# Nanobody variants against the Spondin-1 Reelin domain

The target is the Reelin domain of mouse Spondin-1.

Target sequence: FSDETLDKVTKSEGYCSRILRAQGTRREGYTEFSLRVEGDPDFYKPGSSYRVTLSAAPPSYFRGFTLIALKENQEGDKEEDHAGTFQIIDEEETQFMSNCPVAVTESTPRRRTRIQVFWIAPPTGTGCVILKASIVQKRIIYFQDEGSLTKKLCEQDPTLDGVTDR

Starting nanobody, numbered sequentially: EVQLVESGGGLVQPGGSLTLSCAASGFTFSLSNMAWYRQAPGKKRELVAGISSLGGTFYMDSVKGRFTISRDNAKNSVYLQMNSLRAEDTAVYYCATELVYGAGSGRYPGRLKLWGQGTLVTVSS

Co-folded model of the target and the binder:
Amino acid sequence: FSDETLDKVTKSEGYCSRILRAQGTRREGYTEFSLRVEGDPDFYKPGSSYRVTLSAAPPSYFRGFTLIALKENQEGDKEEDHAGTFQIIDEEETQFMSNCPVAVTESTPRRRTRIQVFWIAPPTGTGCVILKASIVQKRIIYFQDEGSLTKKLCEQDPTLDGVTDR
Amino acid sequence: EVQLVESGGGLVQPGGSLTLSCAASGFTFSLSNMAWYRQAPGKKRELVAGISSLGGTFYMDSVKGRFTISRDNAKNSVYLQMNSLRAEDTAVYYCATELVYGAGSGRYPGRLKLWGQGTLVTVSS
């Protein structure tokens, strides 16, 4: 692919193709980047909100990113593969992707070390959700993994909260 | 026609209280997540508080414990009760939501951010 062809494919894809776009140099050992949910929970309460932070440890930085929330075992090809809704905190830093409105991306190409959004958890019956991020420093350099750039949250069992002897 | 109309802003002394209201029309309010943002002079517009369609609330640290967001789906309205007001709370407050269009077409739906016109809150001696 030429650089122009790769850019065209990324822009024309309907769903979060930016995570799949980075075909260039993939870096390993992604300890400098992290996706964290405040409180580091293993479970989400349906309808509750969670602060999500994507960060780079100094001196590392990023210019671009894509953040999505997928139902467990889904590829993310369809709207229904996603769960919950992001809420923008700072419009000058983050926005929804125009071709993939379930996903959050950068509002500007400036260098940054941190972004935050809220994630509003889905209704009862969704099960486990995986928050996933990708980071793009340049068109041909990206970071994507199943470790520090992902966070899995499973639906909290309401019967464990309120039942002691019933 | 789709609208968000804020009201309840005004001049108040430090330590005082105000209740902001936002009346919504032209969309299915009960299925929408609602939020309040504010913009102080010379500053960027920033989130204050939000409430999901399921009633879950969230607050920025600067207002947590002082502000309370609520909704009344029967009146298509969202409210922001602001207590213990400080000078730094002076801003234009905006009600906002995300509308989703084109769902079920086999493609991702579009999103439209809706903003009200804003209501000014001034906290001054």
């Amino acid at each position: 692919f030429s650089d122009e062809t790769l850019d065209k494919v990324t822009k024309s894809e309907g769903y979060c193709s930016r995570i799949l776009r980075a075909q260039g140099t993939r870096r390993e050992g992604y300890t400098e980047f992290s996706l964290r949910v405040e409180g580091d929970p293993d479970f989400y309460k349906p309808g509750s909100s969670y602060r999500v932070t994507l960060s780079a440890a100094p001196p590392s930085y990023f210019r671009g990113f894509t953040l999505i929330a997928l139902k467990e075992n889904q590829e993310g090809d369809k709207e229904e593969d996603h769960a919950g809704t992001f809420q923008i905190i700072d419009e000058e830093e983050t926005q929804f992707m125009s071709n993939c409105p379930v996903a959050v991306t950068e509002s500007t190409p400036r260098r940054r070390t941190r972004i935050q959004v809220f994630w509003i958890a889905p209704p009862t019956g969704t099960g486990c959700v995986i928050l996933k991020a990708s980071i793009v420093q340049k068109r041909i350099i990206y970071f994507q993994d199943e470790g520090s750039l992902t966070k899995k949250l499973c639906e909290q069992d309401p019967t464990l909260d309120g039942v002691t002897d019933r | 026609e789709v609208q968000l109309v804020e009201s309840g802003g005004g001049l108040v002394q430090p330590g005082g209280s105000l209740t902001l209201s936002c009346a919504a029309s032209g969309f299915t309010f009960s299925l929408s997540n609602m939020a309040w943002y504010r913009q102080a002079p010379g500053k960027k517009r920033e989130l204050v508080a939000g409430i999901s369609s399921l009633g879950g609330t969230f607050y920025m640290d600067s207002v947590k414990g002082r502000f309370t967001i609520s909704r009344d789906n029967a009146k298509n309205s969202v409210y922001l009760q602001m207590n213990s007001l400080r000078a730094e709370d002076t801003a234009v407050y905006y009600c906002a939501t995300e509308l989703v269009y084109g769902a079920g077409s086999g493609r991702y739906p579009g999103r439209l951010k809706l903003w009200g016109q804003g209501t000014l809150v001034t906290v001054s001696s």

Every effect on binding described here comes from computed structures and rankings, not from measurements.

## The CDR3 loop and its neighbors

The first variant is E98R+V100Y+G110P, all in the nanobody's CDR3 loop. Glu98 rests against the target's Phe96, while Val100 and Gly110 have no stable partner. This variant is predicted to bind far worse than its parent, the starting design. It yields no reliable complex, so contacts cannot tell us why.

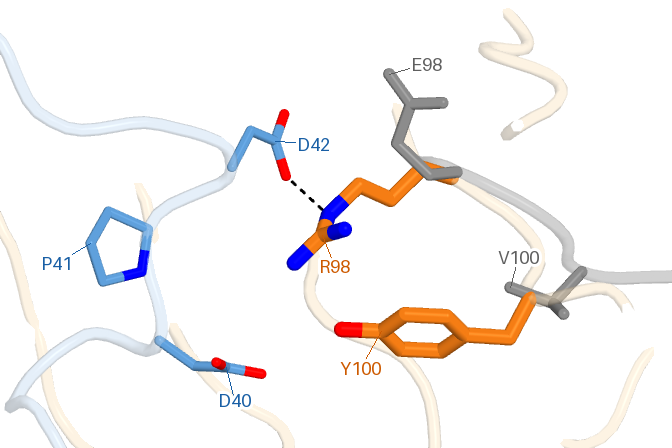
E98R and V100Y near target Asp40, Pro41 and Asp42, with the parent overlaid on the new pose, old side chains gray, new ones orange and target residues blue. In every panel, a dashed line is a polar contact in that particular model; the text goes by what most predictions agree on, which may be fewer bonds.

V100Y+A103S replaces Val100 again, along with Ala103, which grazes target Glu79. Predicted affinity is lower. Tyr100 only brushes target Thr85, and Ser103 stays at the edge of Glu79. The cost may lie further along the loop, where Tyr108 stops packing against target Tyr15, and Arg111 against target Pro101.

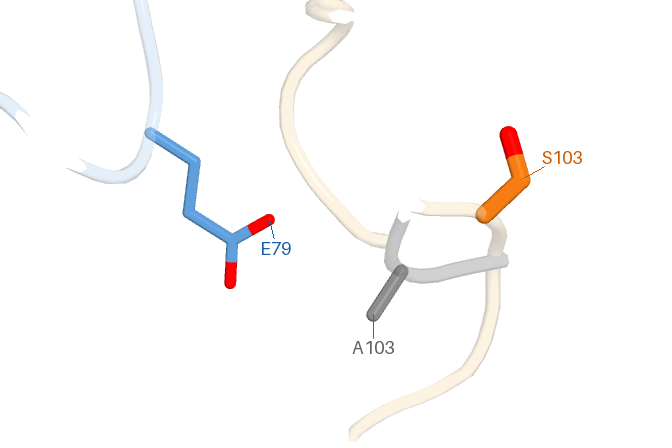
A103S beside target Glu79.

N33S+S52L+Y108L touches all three CDRs. Asn33 lies against target Ile120, and Ser52 hydrogen-bonds to the backbone of target Gly47. Tyr108 nestles among the target's Tyr15, Lys78, Glu79, His82, Pro101 and Val102, hydrogen-bonding to His82 and the Lys78 backbone. The variant ranks far lower. No dependable binding mode emerges, and any of the replacements could be responsible.

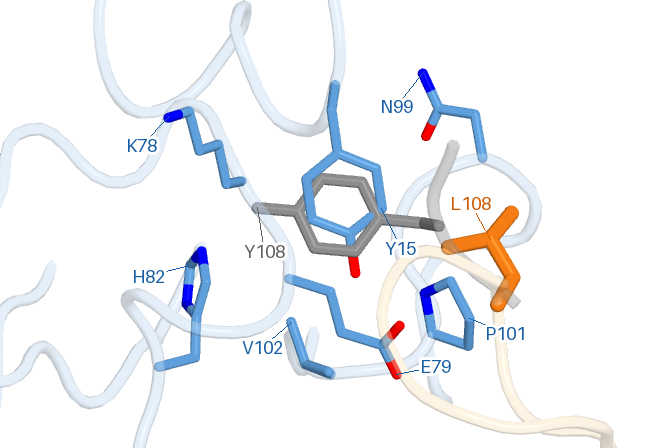
Y108L with target residues including Tyr15, Glu79, His82 and Pro101.

In F58M+E98G+G102D, the replaced Phe58 of CDR2 covers the target's strand residues Ser49, Gln87, Phe118 and Ile120. Glu98 meets target Phe96, and Gly102 has no lasting contact. The combination is predicted to be neutral, and the parent stays. Met58 keeps all those partners but Gln87, suggesting that a flexible hydrophobic chain can partly stand in for the ring. Gly98 hardly reaches Phe96, though new contacts, such as Leu99 against target Thr85, may compensate.

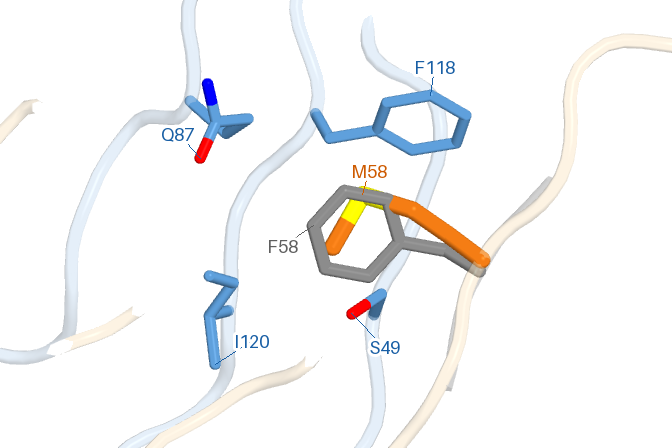
F58M with target Ser49, Gln87, Phe118 and Ile120.

N33Q+Y108M lengthens the side chain on target Ile120 and replaces the tyrosine bonded to target Lys78 and His82. The result is a poorer predicted binder. Gln33 keeps Ile120 and adds a hydrogen bond to target Gln87, but Met108 finds no steady partner and the nanobody shifts. Methionine has neither a ring nor a hydroxyl, which probably leaves it unable to hold tyrosine's site.

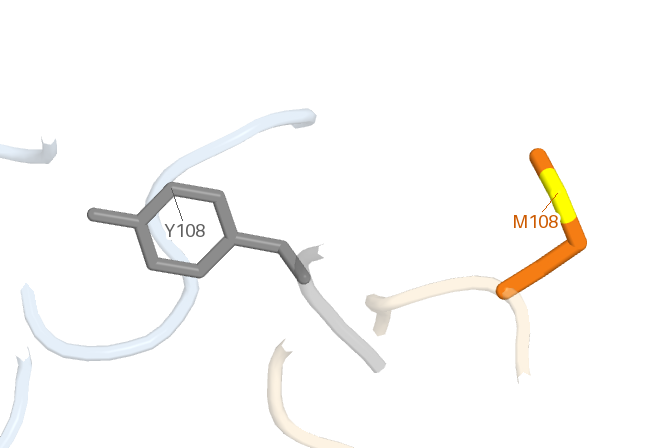
Y108M, with the parent overlaid on the new pose and no target residue near enough to draw.

E98R+G104S+P109T alters Glu98, next to target Phe96, and two residues near target Glu79: Gly104 skims it and Pro109 leans on it. This variant is predicted to bind worse. Arg98 keeps Phe96 and hydrogen-bonds to the backbone of target Pro101. Ser104 makes no stable contact, and Thr109 engages Thr5 and Leu6 near the target's N-terminus. Meanwhile, Arg45 loses its salt bridge to target Glu91, and Leu47 its backbone hydrogen bond to target Ile89. These framework losses may outweigh the loop's gains.

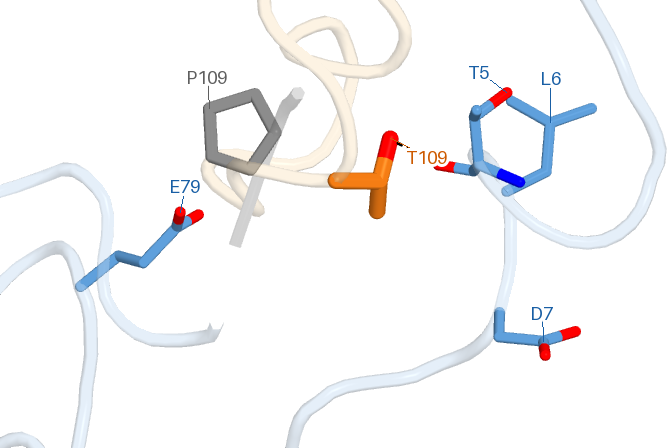
P109T with target Thr5, Leu6, Asp7 and Glu79.

## Position 58 and the target's strands

F58N+G102D+A103S puts a small amide in place of the ring covering the target's strands. It also changes Gly102, which lacks a partner, and Ala103, at the fringe of target Glu79. The variant ranks slightly higher and becomes the parent. Asn58 hydrogen-bonds to target Ser49 and Gln87 and still touches Phe118. Elsewhere, Tyr37 loses its bond to Gln87, and Lys113 takes over from Arg45 in pairing with target Glu91. Such trades may explain the small margin.

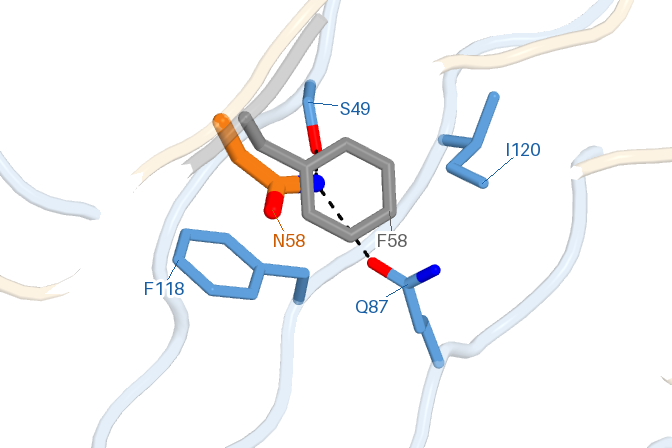
F58N among target Ser49, Gln87, Phe118 and Ile120.

N58F+E98R+P109T exchanges those Asn58 hydrogen bonds for the original ring, and replaces Glu98 and Pro109, which sit against target Phe96 and Glu79 respectively. This is a better predicted binder, and it is carried forward. The pose shifts, Phe58 recovers its earlier partners, and the Tyr37 and Arg45 bonds return. Arg98 lies along Phe96 and bonds to the backbone of target Pro101, while Thr109 lightly touches target Phe96 and Ser98.

Arginine plausibly suits this spot because its long chain can lie against a ring while its tip donates a hydrogen bond. Yet E98R+P109T ranks lower with G104S in the starting design, so the surrounding loop seems to matter.

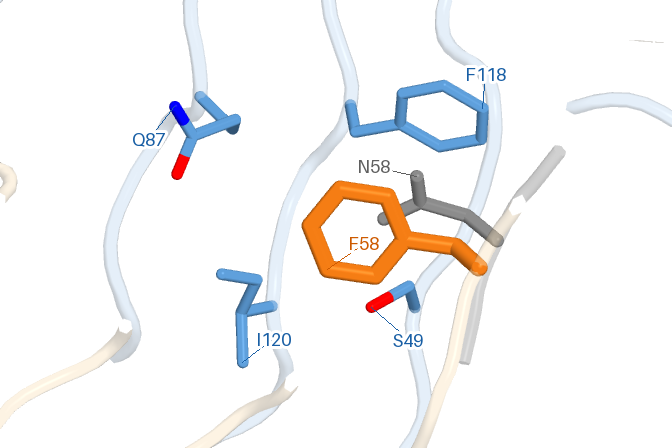
N58F with target Ser49, Gln87, Phe118 and Ile120.

## Around CDR1 and the base of CDR3

L31N+D102G replaces a CDR1 leucine and restores a CDR3 glycine. Neither Leu31 nor Asp102 holds a contact with the target. Predicted affinity is far higher, and this variant becomes the parent. The new residues make no steady contact either, but Thr109 now hydrogen-bonds to target Glu79 through both backbone and side chain. An indirect effect on loop shape is plausible, although the contacts alone do not explain so large a gain.

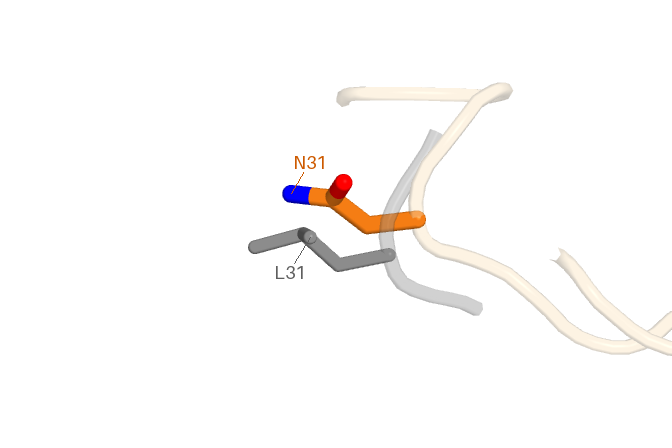
L31N, with no target residue near enough to draw.

R98E+G102S+S103A reverses the charge of the residue spanning target Phe96 and Pro101, and changes two loop residues without stable partners. It is predicted to be strongly deleterious. Glu98 scarcely reaches Phe96 and cannot donate the hydrogen bond to Pro101, while Ser102 and Ala103 remain unengaged. Arg111 moves onto Phe96 and Pro101, giving up its salt bridge to target Glu79. One reading is that Arg98 fills this site and so frees Arg111 for Glu79.

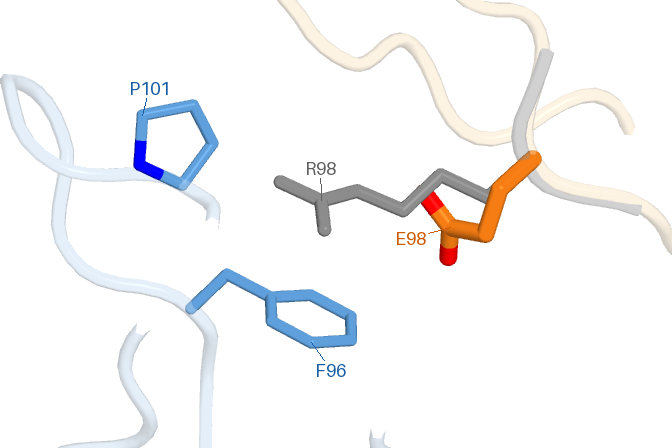
R98E beside target Phe96 and Pro101.

A35N+R98W+R111M replaces both arginines, one on target Phe96 and Pro101 and the other paired with target Glu79, plus Ala35, which just reaches target Gln87. The variant ranks lower. Asn35 gains a hydrogen bond to Gln87 as Tyr37 loses its own. Trp98 and Met111 both press against Phe96, and Met111 also meets Pro101, but hydrophobic packing apparently does not repay the lost polar bonds.

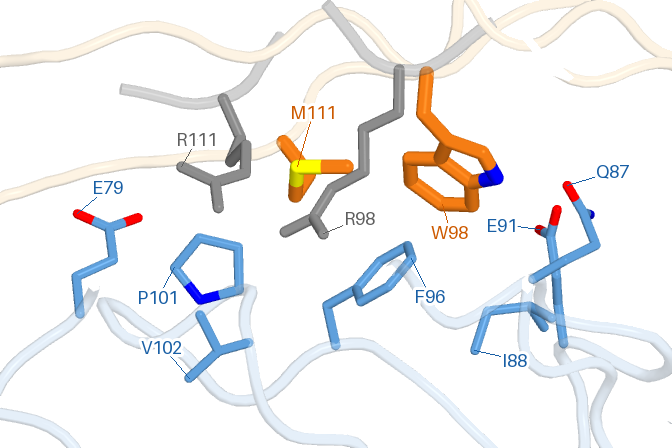
R98W and R111M with target residues including Glu79, Phe96 and Pro101.

N31R+F58K+R98S changes the unengaged Asn31, the ring on target Phe118 and Ile120, and the arginine on target Phe96. It is a far poorer predicted binder, with no trustworthy pose to inspect. A charge on a largely hydrophobic patch and a short side chain at 98 could both hurt, but their effects cannot be separated from that of Arg31.

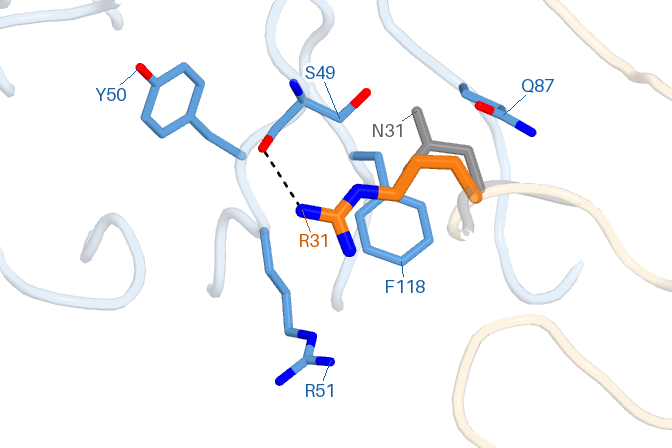
N31R with target Ser49, Tyr50, Arg51, Gln87 and Phe118, the parent overlaid on the new pose.

N31S+R98E+S103A again swaps the arginine at target Phe96 and Pro101 for glutamate, now alongside replacements of Asn31 and Ser103, neither in steady contact. Predicted affinity is much lower. Ser31 and Ala103 gain no partners, while Glu98 touches Phe96 but sits close to target Glu91. The nanobody shifts, and Tyr37 loses its bonds to target Gln87 and Ile88. Repulsion between the glutamates may contribute in this pose.

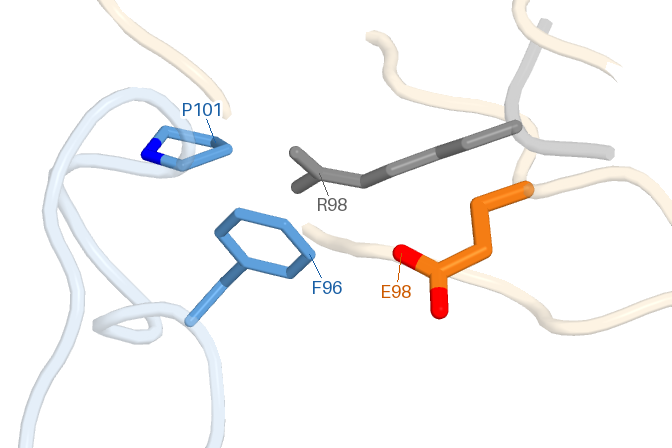
R98E with target Phe96 and Pro101.

## The CDR2 edge near target Gly47

S52T+S53T+L99R adds a methyl group to Ser52, which bonds to the backbone of target Gly47. It also replaces Ser53 and Leu99, which have no consistent partners. The variant is predicted to bind far worse. Thr52 keeps the bond and meets target Ile120, Thr53 stays unengaged, and Arg99 grazes target Thr85. Asn33 loses Ile120, and Lys44 loses its salt bridge to target Asp90. The local contacts look harmless, so the cause is unclear.

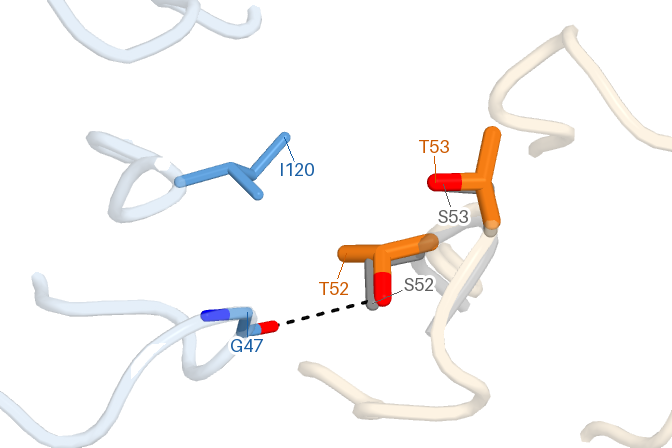
S52T and S53T near target Gly47 and Ile120.

## The whole interface

The highest-ranked design carries L31N+E98R+A103S+P109T relative to the start and is predicted to bind far better, with a confidently modelled interface.

Final sequence: EVQLVESGGGLVQPGGSLTLSCAASGFTFSNSNMAWYRQAPGKKRELVAGISSLGGTFYMDSVKGRFTISRDNAKNSVYLQMNSLRAEDTAVYYCATRLVYGSGSGRYTGRLKLWGQGTLVTVSS

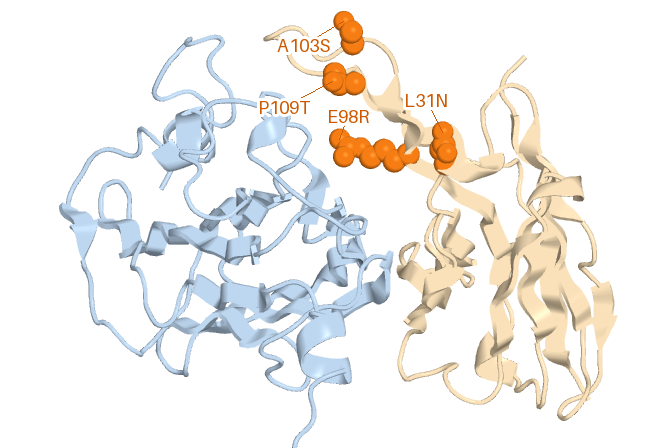
The final complex, with the target pale blue, the nanobody pale orange and side chains that differ from the start as orange spheres.

The predictions favor a nanobody that engages this target with its framework as well as its loops. Hydrophobic Leu47, Phe58 and Met60 cover the patch formed by target Ile89, Phe118 and Ile120, although methionine and asparagine at 58 are tolerated in the combinations tried. Around them, Asn33 meets Ile120, Tyr37 hydrogen-bonds to target Gln87 and Ile88, and Ser52 and Leu54 hold the edge at target Gly47. Lys44, Arg45 and Asp61 supply opposite charges for the target's Asp90, Glu91 and Arg51.

In CDR3, they favor arginine at 98 for target Phe96 and Pro101, tyrosine at 108 for target Tyr15 and Pro101, and a hydroxyl at 109 with a positive charge at 111 for target Glu79. Asn31 and Gly102 are favored as a pair despite making no steady contact.

Because the replacements come in groups, these preferences depend on context. With this loop in place, the predictions argue against an acidic or very short residue at 98, hydrophobic substitutes for both arginines, an aliphatic residue at 108, lysine at 58, and loop changes that pull the framework away from its partners.